# Editing a minibinder around a helical proline

A proline, its ring closed back onto its own backbone, sat in a helix at the binding site of this target, a pyridoxamine 5'-phosphate oxidase N-terminal domain-containing protein from Eubacteriales. All structures and binding effects described here were computed, not measured.

Target sequence: MEKKELNQKILKFISEAGFFFFATTEDGMPRVRPLAYIEEIKDELIIAISTTKAMAKQIDAKPDFEICASTPETWLRIKGTAQSVTDKDVIAKAMECPVVKATYTEETVGARYLVLDSVEYFSLTGEYSRWK

Starting binder, 89 residues: SNKSIAELAELIADLANEEDISGLPDEIADVLIELGEKVPKDSHIKKIVDNILFMLFDPEDDFDQEKQKHIKKAMRIAVEETKKYLASQ

Modelled complex:
Amino acid sequence: MEKKELNQKILKFISEAGFFFFATTEDGMPRVRPLAYIEEIKDELIIAISTTKAMAKQIDAKPDFEICASTPETWLRIKGTAQSVTDKDVIAKAMECPVVKATYTEETVGARYLVLDSVEYFSLTGEYSRWK
Amino acid sequence: SNKSIAELAELIADLANEEDISGLPDEIADVLIELGEKVPKDSHIKKIVDNILFMLFDPEDDFDQEKQKHIKKAMRIAVEETKKYLASQ
Repeated sequence: MEKKELNQKILKFISEAGFFFFATTEDGMPRVRPLAYIEEIKDELIIAISTTKAMAKQIDAKPDFEICASTPETWLRIKGTAQSVTDKDVIAKAMECPVVKATYTEETVGARYLVLDSVEYFSLTGEYSRWK
Repeated sequence: SNKSIAELAELIADLANEEDISGLPDEIADVLIELGEKVPKDSHIKKIVDNILFMLFDPEDDFDQEKQKHIKKAMRIAVEETKKYLASQ
């Protein structure tokens, strides 16, 4: 599956799910929280973060992540690494979203782009599909 | 209570105009929860409402003036998105 098609399928699924859970590692233990914002900017999947909070420190220490997003009968698992965004235009574009504006301050907002290793789809009826 | 989405938006706007909201977290939460129950699950409104609730009750942050300013800004953005939603119905 081409990268652009994959990104669009992921974004469509997460839009239907409403929000997604983002897992990181802290001292060898999993940490997870809900996130509401993910967007394709300059061909990368972008999440927003607060650079002064624990999630940012966890990603900096170990960039491996897992995303789980679900509907009532289906779910998506995404694994990969979250990489620092240094392009200020990408951060500014993310801040145009009302969810990002409401959630983050200009002084501490950052972004990560997601390098995907695997994307797996599941259903309660036993469907399984590997999108990546 | 069973307030309309428009009534809830007006209450949120009024609460966002208070100079000090440190004594109001339960009142703010009640209005936000009811609004979140009435708007689409995948809406920007629902996502903003949930994030405000997380900020109101985050045990790791002090409820200082900067946090109040941030919460009031988020509440005003929720009102703006709610007005857009109502106009589209």

The proline was the target's P98, with V99, K101, A102 and T103 further along the same helical stretch. The binder met this surface with its third and fourth helices. Each mutant was made from, and compared with, the best binder so far, called the working design.

## 1. M55F

Against the target, M55F made for an essentially unchanged binder in the prediction. M55, on the binder's third helix, had only grazed the target's A102, and phenylalanine found no lasting contact. There was probably little to lose here, and the methionine stayed.

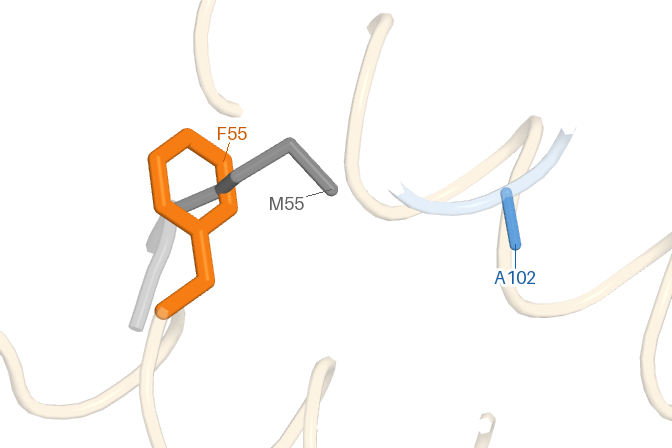
M55F beside the target's A102, with the old side chain in gray, the new one in orange and target residues in blue. In every panel, a dashed line is a polar contact in that particular model; only those that persist from model to model count as bonds in the text.

## 2. I48K/N51T

When I48K/N51T was introduced, predicted binding weakened sharply. On the third helix, I48 had nestled against the target's P98, V99 and A102, while N51 hydrogen-bonded to its T103. The mutant could not be placed reliably. Burying a charged lysine on that nonpolar patch was a plausible cause, though the threonine may have contributed. Both edits were dropped.

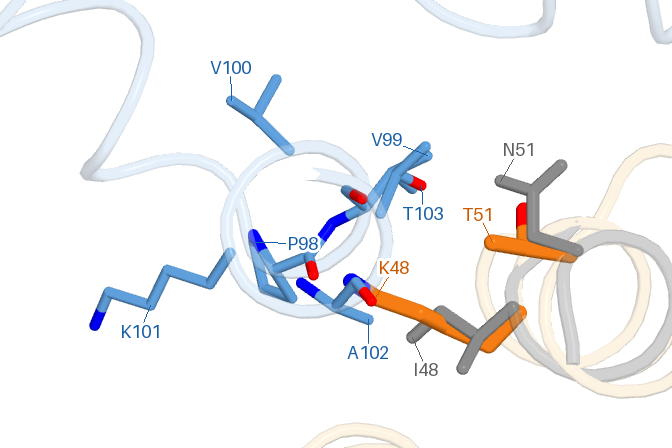
I48K/N51T laid onto the earlier design's pose, with target residues P98 through T103.

## 3. I77D

I77D greatly weakened modelled binding and was discarded. From the fourth helix, I77 had lain against the target's P98, K101 and A102, whereas aspartate reached only A102. A nearby lysine might seem to invite an acid, but isoleucine's hydrocarbon surface apparently suited this patch far better. A new salt bridge from the binder's E60 to the target's R31 did not compensate.

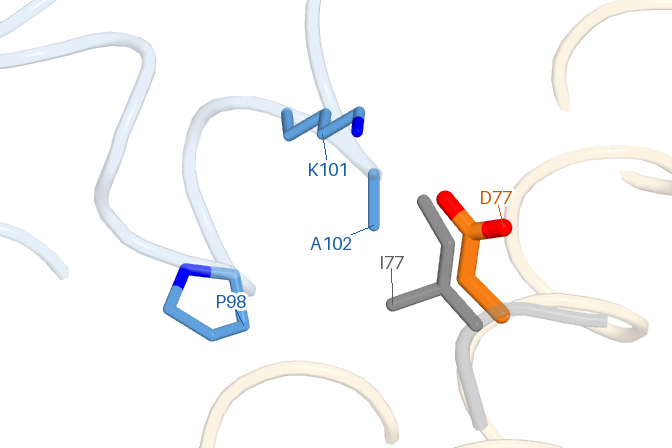
I77D with the target's P98, K101 and A102.

## 4. A74I/E81L

With A74I/E81L, predicted affinity decreased. Both positions lay on the fourth helix. Isoleucine kept alanine's contact with the target's A102, but leucine merely brushed P98, where E81 had rested. The binder's I77 also lost P98 and K101, so extra bulk at 74 may have pushed the helix away. The pair was rejected without revealing which edit was responsible.

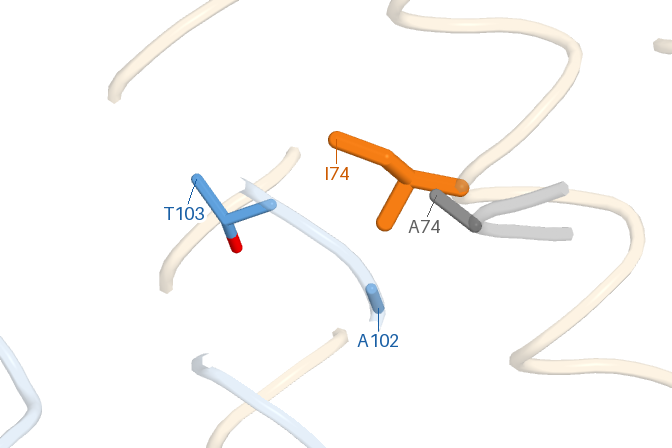
A74I with the target's A102 and T103.

## 5. D42L/K47E

D42L/K47E was computed to be strongly unfavorable for binding. D42, in a binder loop, had skimmed the target's S15, while K47 on the third helix lay against its A36 and V99. No dependable complex emerged for the mutant. Glutamate reversed lysine's charge and shortened its hydrocarbon stem, but the loss of aspartate could also have mattered. Neither edit was kept.

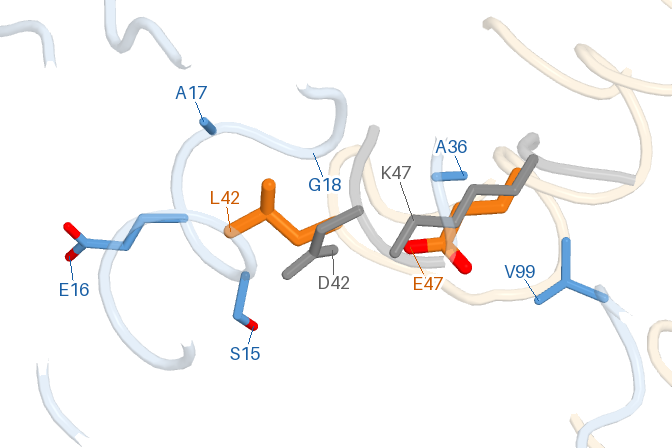
D42L/K47E with the target's S15 through G18, A36 and V99.

## 6. A74G

Against the target, A74G made for a worse predicted binder. Removing the methyl group left only a faint contact with the target's A102, and glycine also tends to destabilize helices. Together with mutant 4, this suggested that alanine was about the size this spot could use, and it was retained.

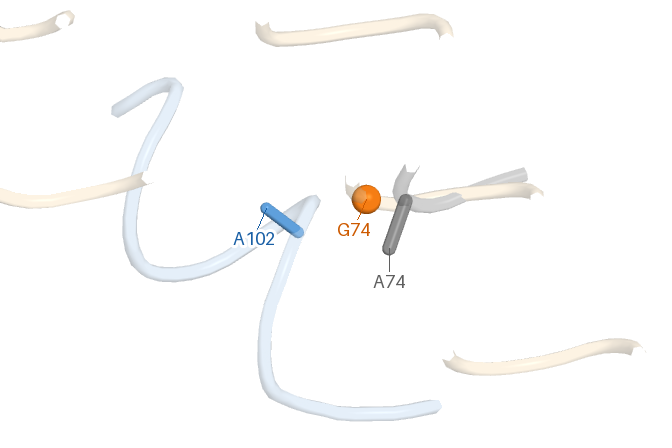
A74G opposite the target's A102.

## 7. K47F/E81I

Once K47F/E81I was introduced, modelled binding fell steeply. The binder's K47 had leaned on the target's A36 and V99, and its E81 on P98, but the mutant had no trustworthy placement. Rigid or branched side chains may have fitted worse than the long, flexible originals, even against nonpolar partners. Both edits were set aside, their effects unseparated.

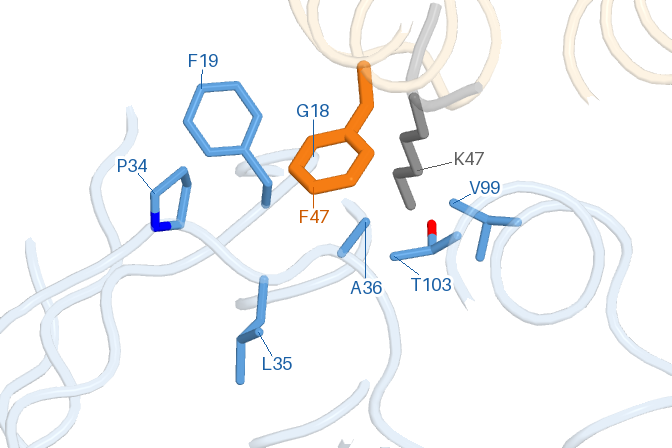
K47F with target residues including F19, P34, A36 and V99.

## 8. F54L

F54L weakened predicted binding. F54, on the third helix, had rested against P34 in a target strand, and leucine failed to hold that contact. Aromatic rings pack well against proline, and the smaller side chain probably offered too little surface. Phenylalanine stayed.

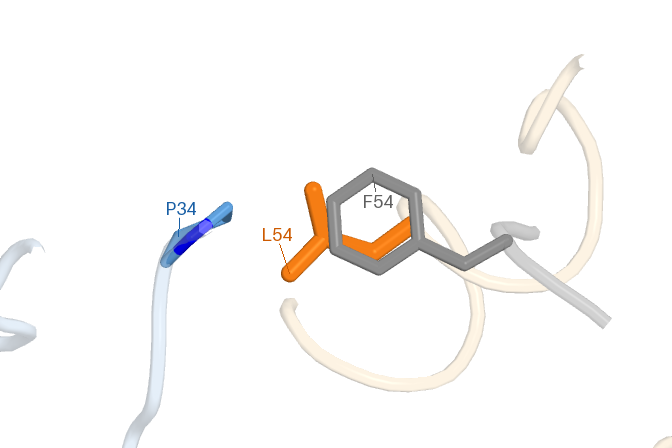
F54L beside the target's P34.

## 9. N51S

With N51S, expected affinity increased. Serine hydrogen-bonded to the target's T103, just as asparagine had, so the contacts alone did not explain the gain. A compact hydroxyl may have made the bond with less crowding. This mutant became the working design.

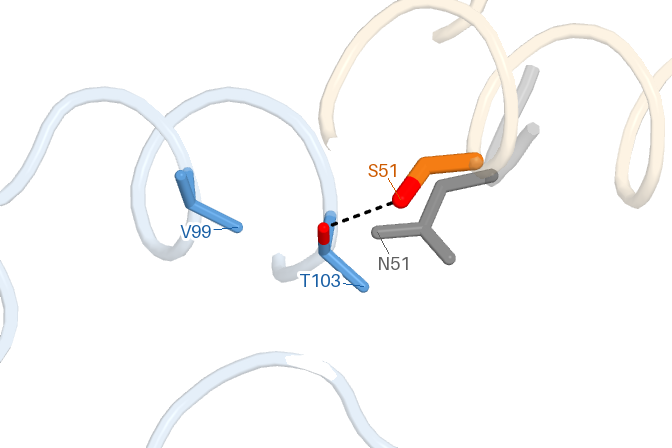
N51S with the target's V99 and T103.

## 10. K47Q/F54L

K47Q/F54L was unfavorable for binding in the model. Glutamine kept the target's V99 but lost A36. F54 had touched both F19 and P34 of the target in the new working design, and leucine held only P34. Since F54L had already hurt on its own, the cost of K47Q remained uncertain. Neither was carried forward.

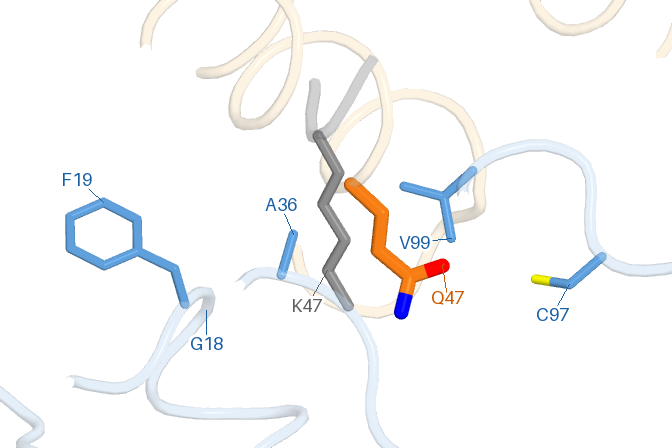
K47Q with target residues including A36, C97 and V99.

## 11. D42S/D50N

Against the target, D42S/D50N made for a much worse computed binder. Serine grazed the target's S15 as aspartate had. On the third helix, D50 had only brushed the target's F19, while asparagine hydrogen-bonded to the backbone of G18. The binder's H44 lost the target's V99, but these small shifts hardly explained so large a drop. Removing two negative charges may have mattered, and both aspartates were retained.

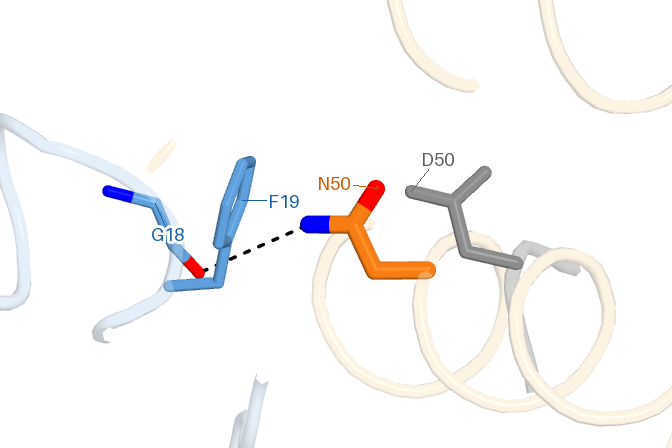
D50N with the target's G18 and F19.

## 12. D42E/I48L

When D42E/I48L was introduced, predicted binding weakened. The longer glutamate reached the target's E16, bringing like charges close. Leucine kept the target's P98 and V99 but lost A102, suggesting that shape mattered at 48 as well as hydrophobicity. Either edit could have caused the decline, and both were discarded.

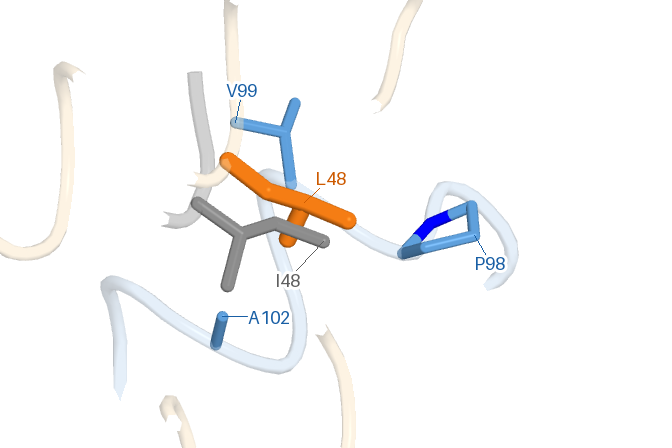
I48L with the target's P98, V99 and A102.

## 13. S51H/E81L

S51H/E81L severely weakened modelled binding. The binder's S51 had bonded to the target's T103 and its E81 had rested on P98, but the mutant yielded no credible complex. E81L had still allowed one in mutant 4, which cast suspicion on the bulky histidine without isolating it. The working design stood.

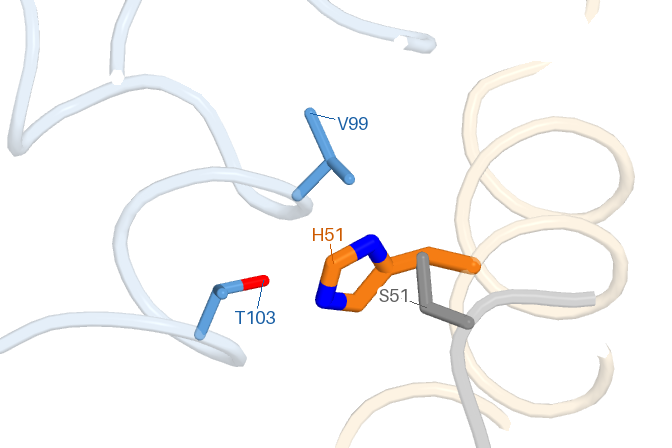
S51H with the target's V99 and T103.

## 14. H44D

With H44D, predicted affinity stayed roughly level. On the third helix, H44 had touched the target's P98 and V99, and aspartate kept only P98. The binder's H70 also slipped off the target's T105. Neither lost contact seemed essential, but with no gain the edit was not adopted.

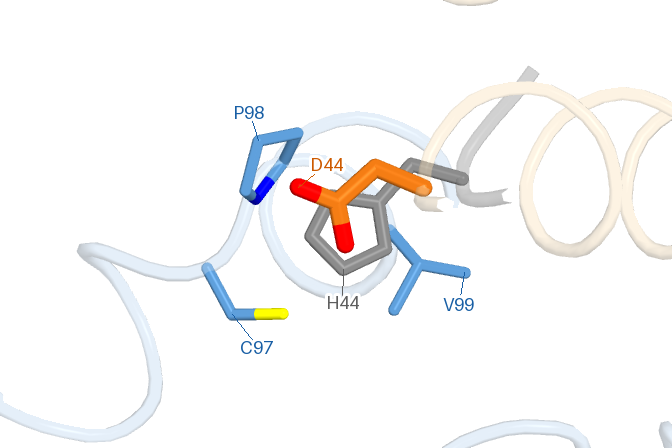
H44D with the target's C97, P98 and V99.

## 15. H70N

H70N was about neutral for computed binding. H70, on the fourth helix, had hydrogen-bonded to the backbone of the target's A102 and lain against Y104 and T105. Asparagine only skimmed A102 and T105. However, the binder's K73 gained hydrogen bonds to the target backbone at K101 and Y104, perhaps offsetting the loss. Histidine was kept.

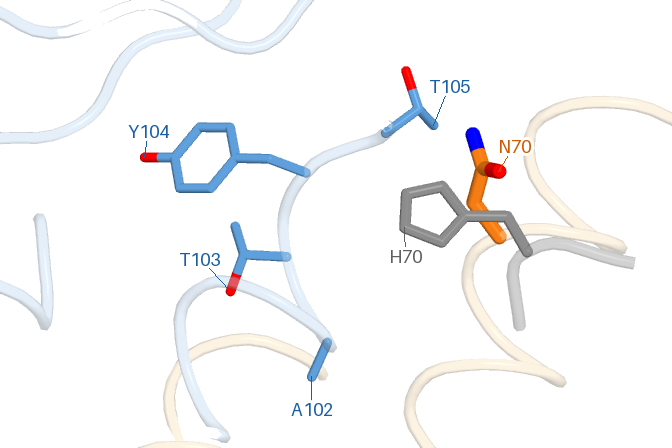
H70N with target residues A102 through T105.

## 16. V49A/E60Y

Against the target, V49A/E60Y made for a better predicted binder and became the working design. Neither position 49, on the third helix, nor position 60, in a loop, held a steady target contact before or after. Any benefit was presumably indirect, perhaps through helix packing or loop shape, and could not be assigned to either edit.

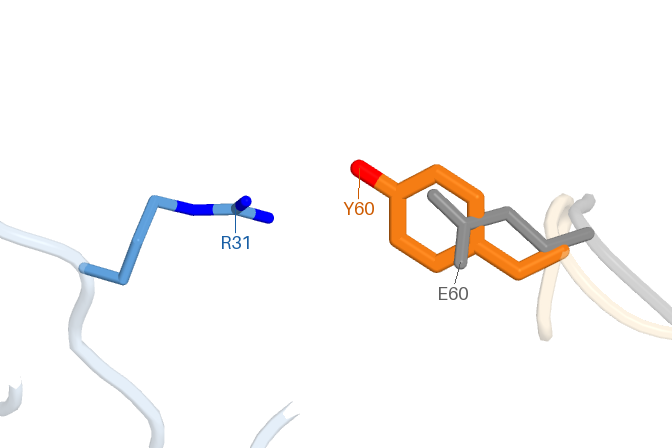
E60Y with the target's R31.

## What the target wanted

The best design carried V49A/N51S/E60Y and was predicted to bind far better than the start.

Final binder: SNKSIAELAELIADLANEEDISGLPDEIADVLIELGEKVPKDSHIKKIADSILFMLFDPYDDFDQEKQKHIKKAMRIAVEETKKYLASQ

Its confidently modelled interface preserved most of the original contacts and included a salt bridge from the binder's D61 to the target's K53.

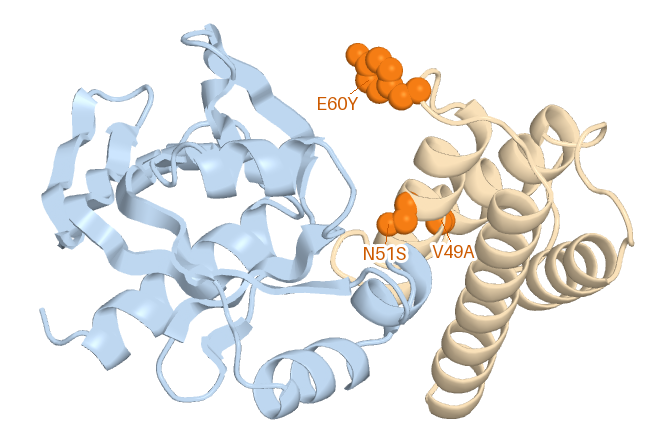
The final complex, with the target in pale blue, the binder in pale orange and side chains that differ from the start as orange spheres.

The predictions favored closely fitting nonpolar side chains over the target's P98, V99 and A102, supplied by the binder's I48, A74 and I77. Beside them, they favored a small serine at 51 to bond with the target's T103 and an aromatic ring at 54 to cover P34. Binder positions 44, 55 and 70 each tolerated the substitution tried, while A49 and Y60 were supported only as a pair.

The clearest things to avoid were an acid at 77, glycine at 74 and leucine at 54. Paired edits also argued, less conclusively, against charge at 48, bulk at 51 or 74, and replacing the binder's D42, K47, D50 or E81.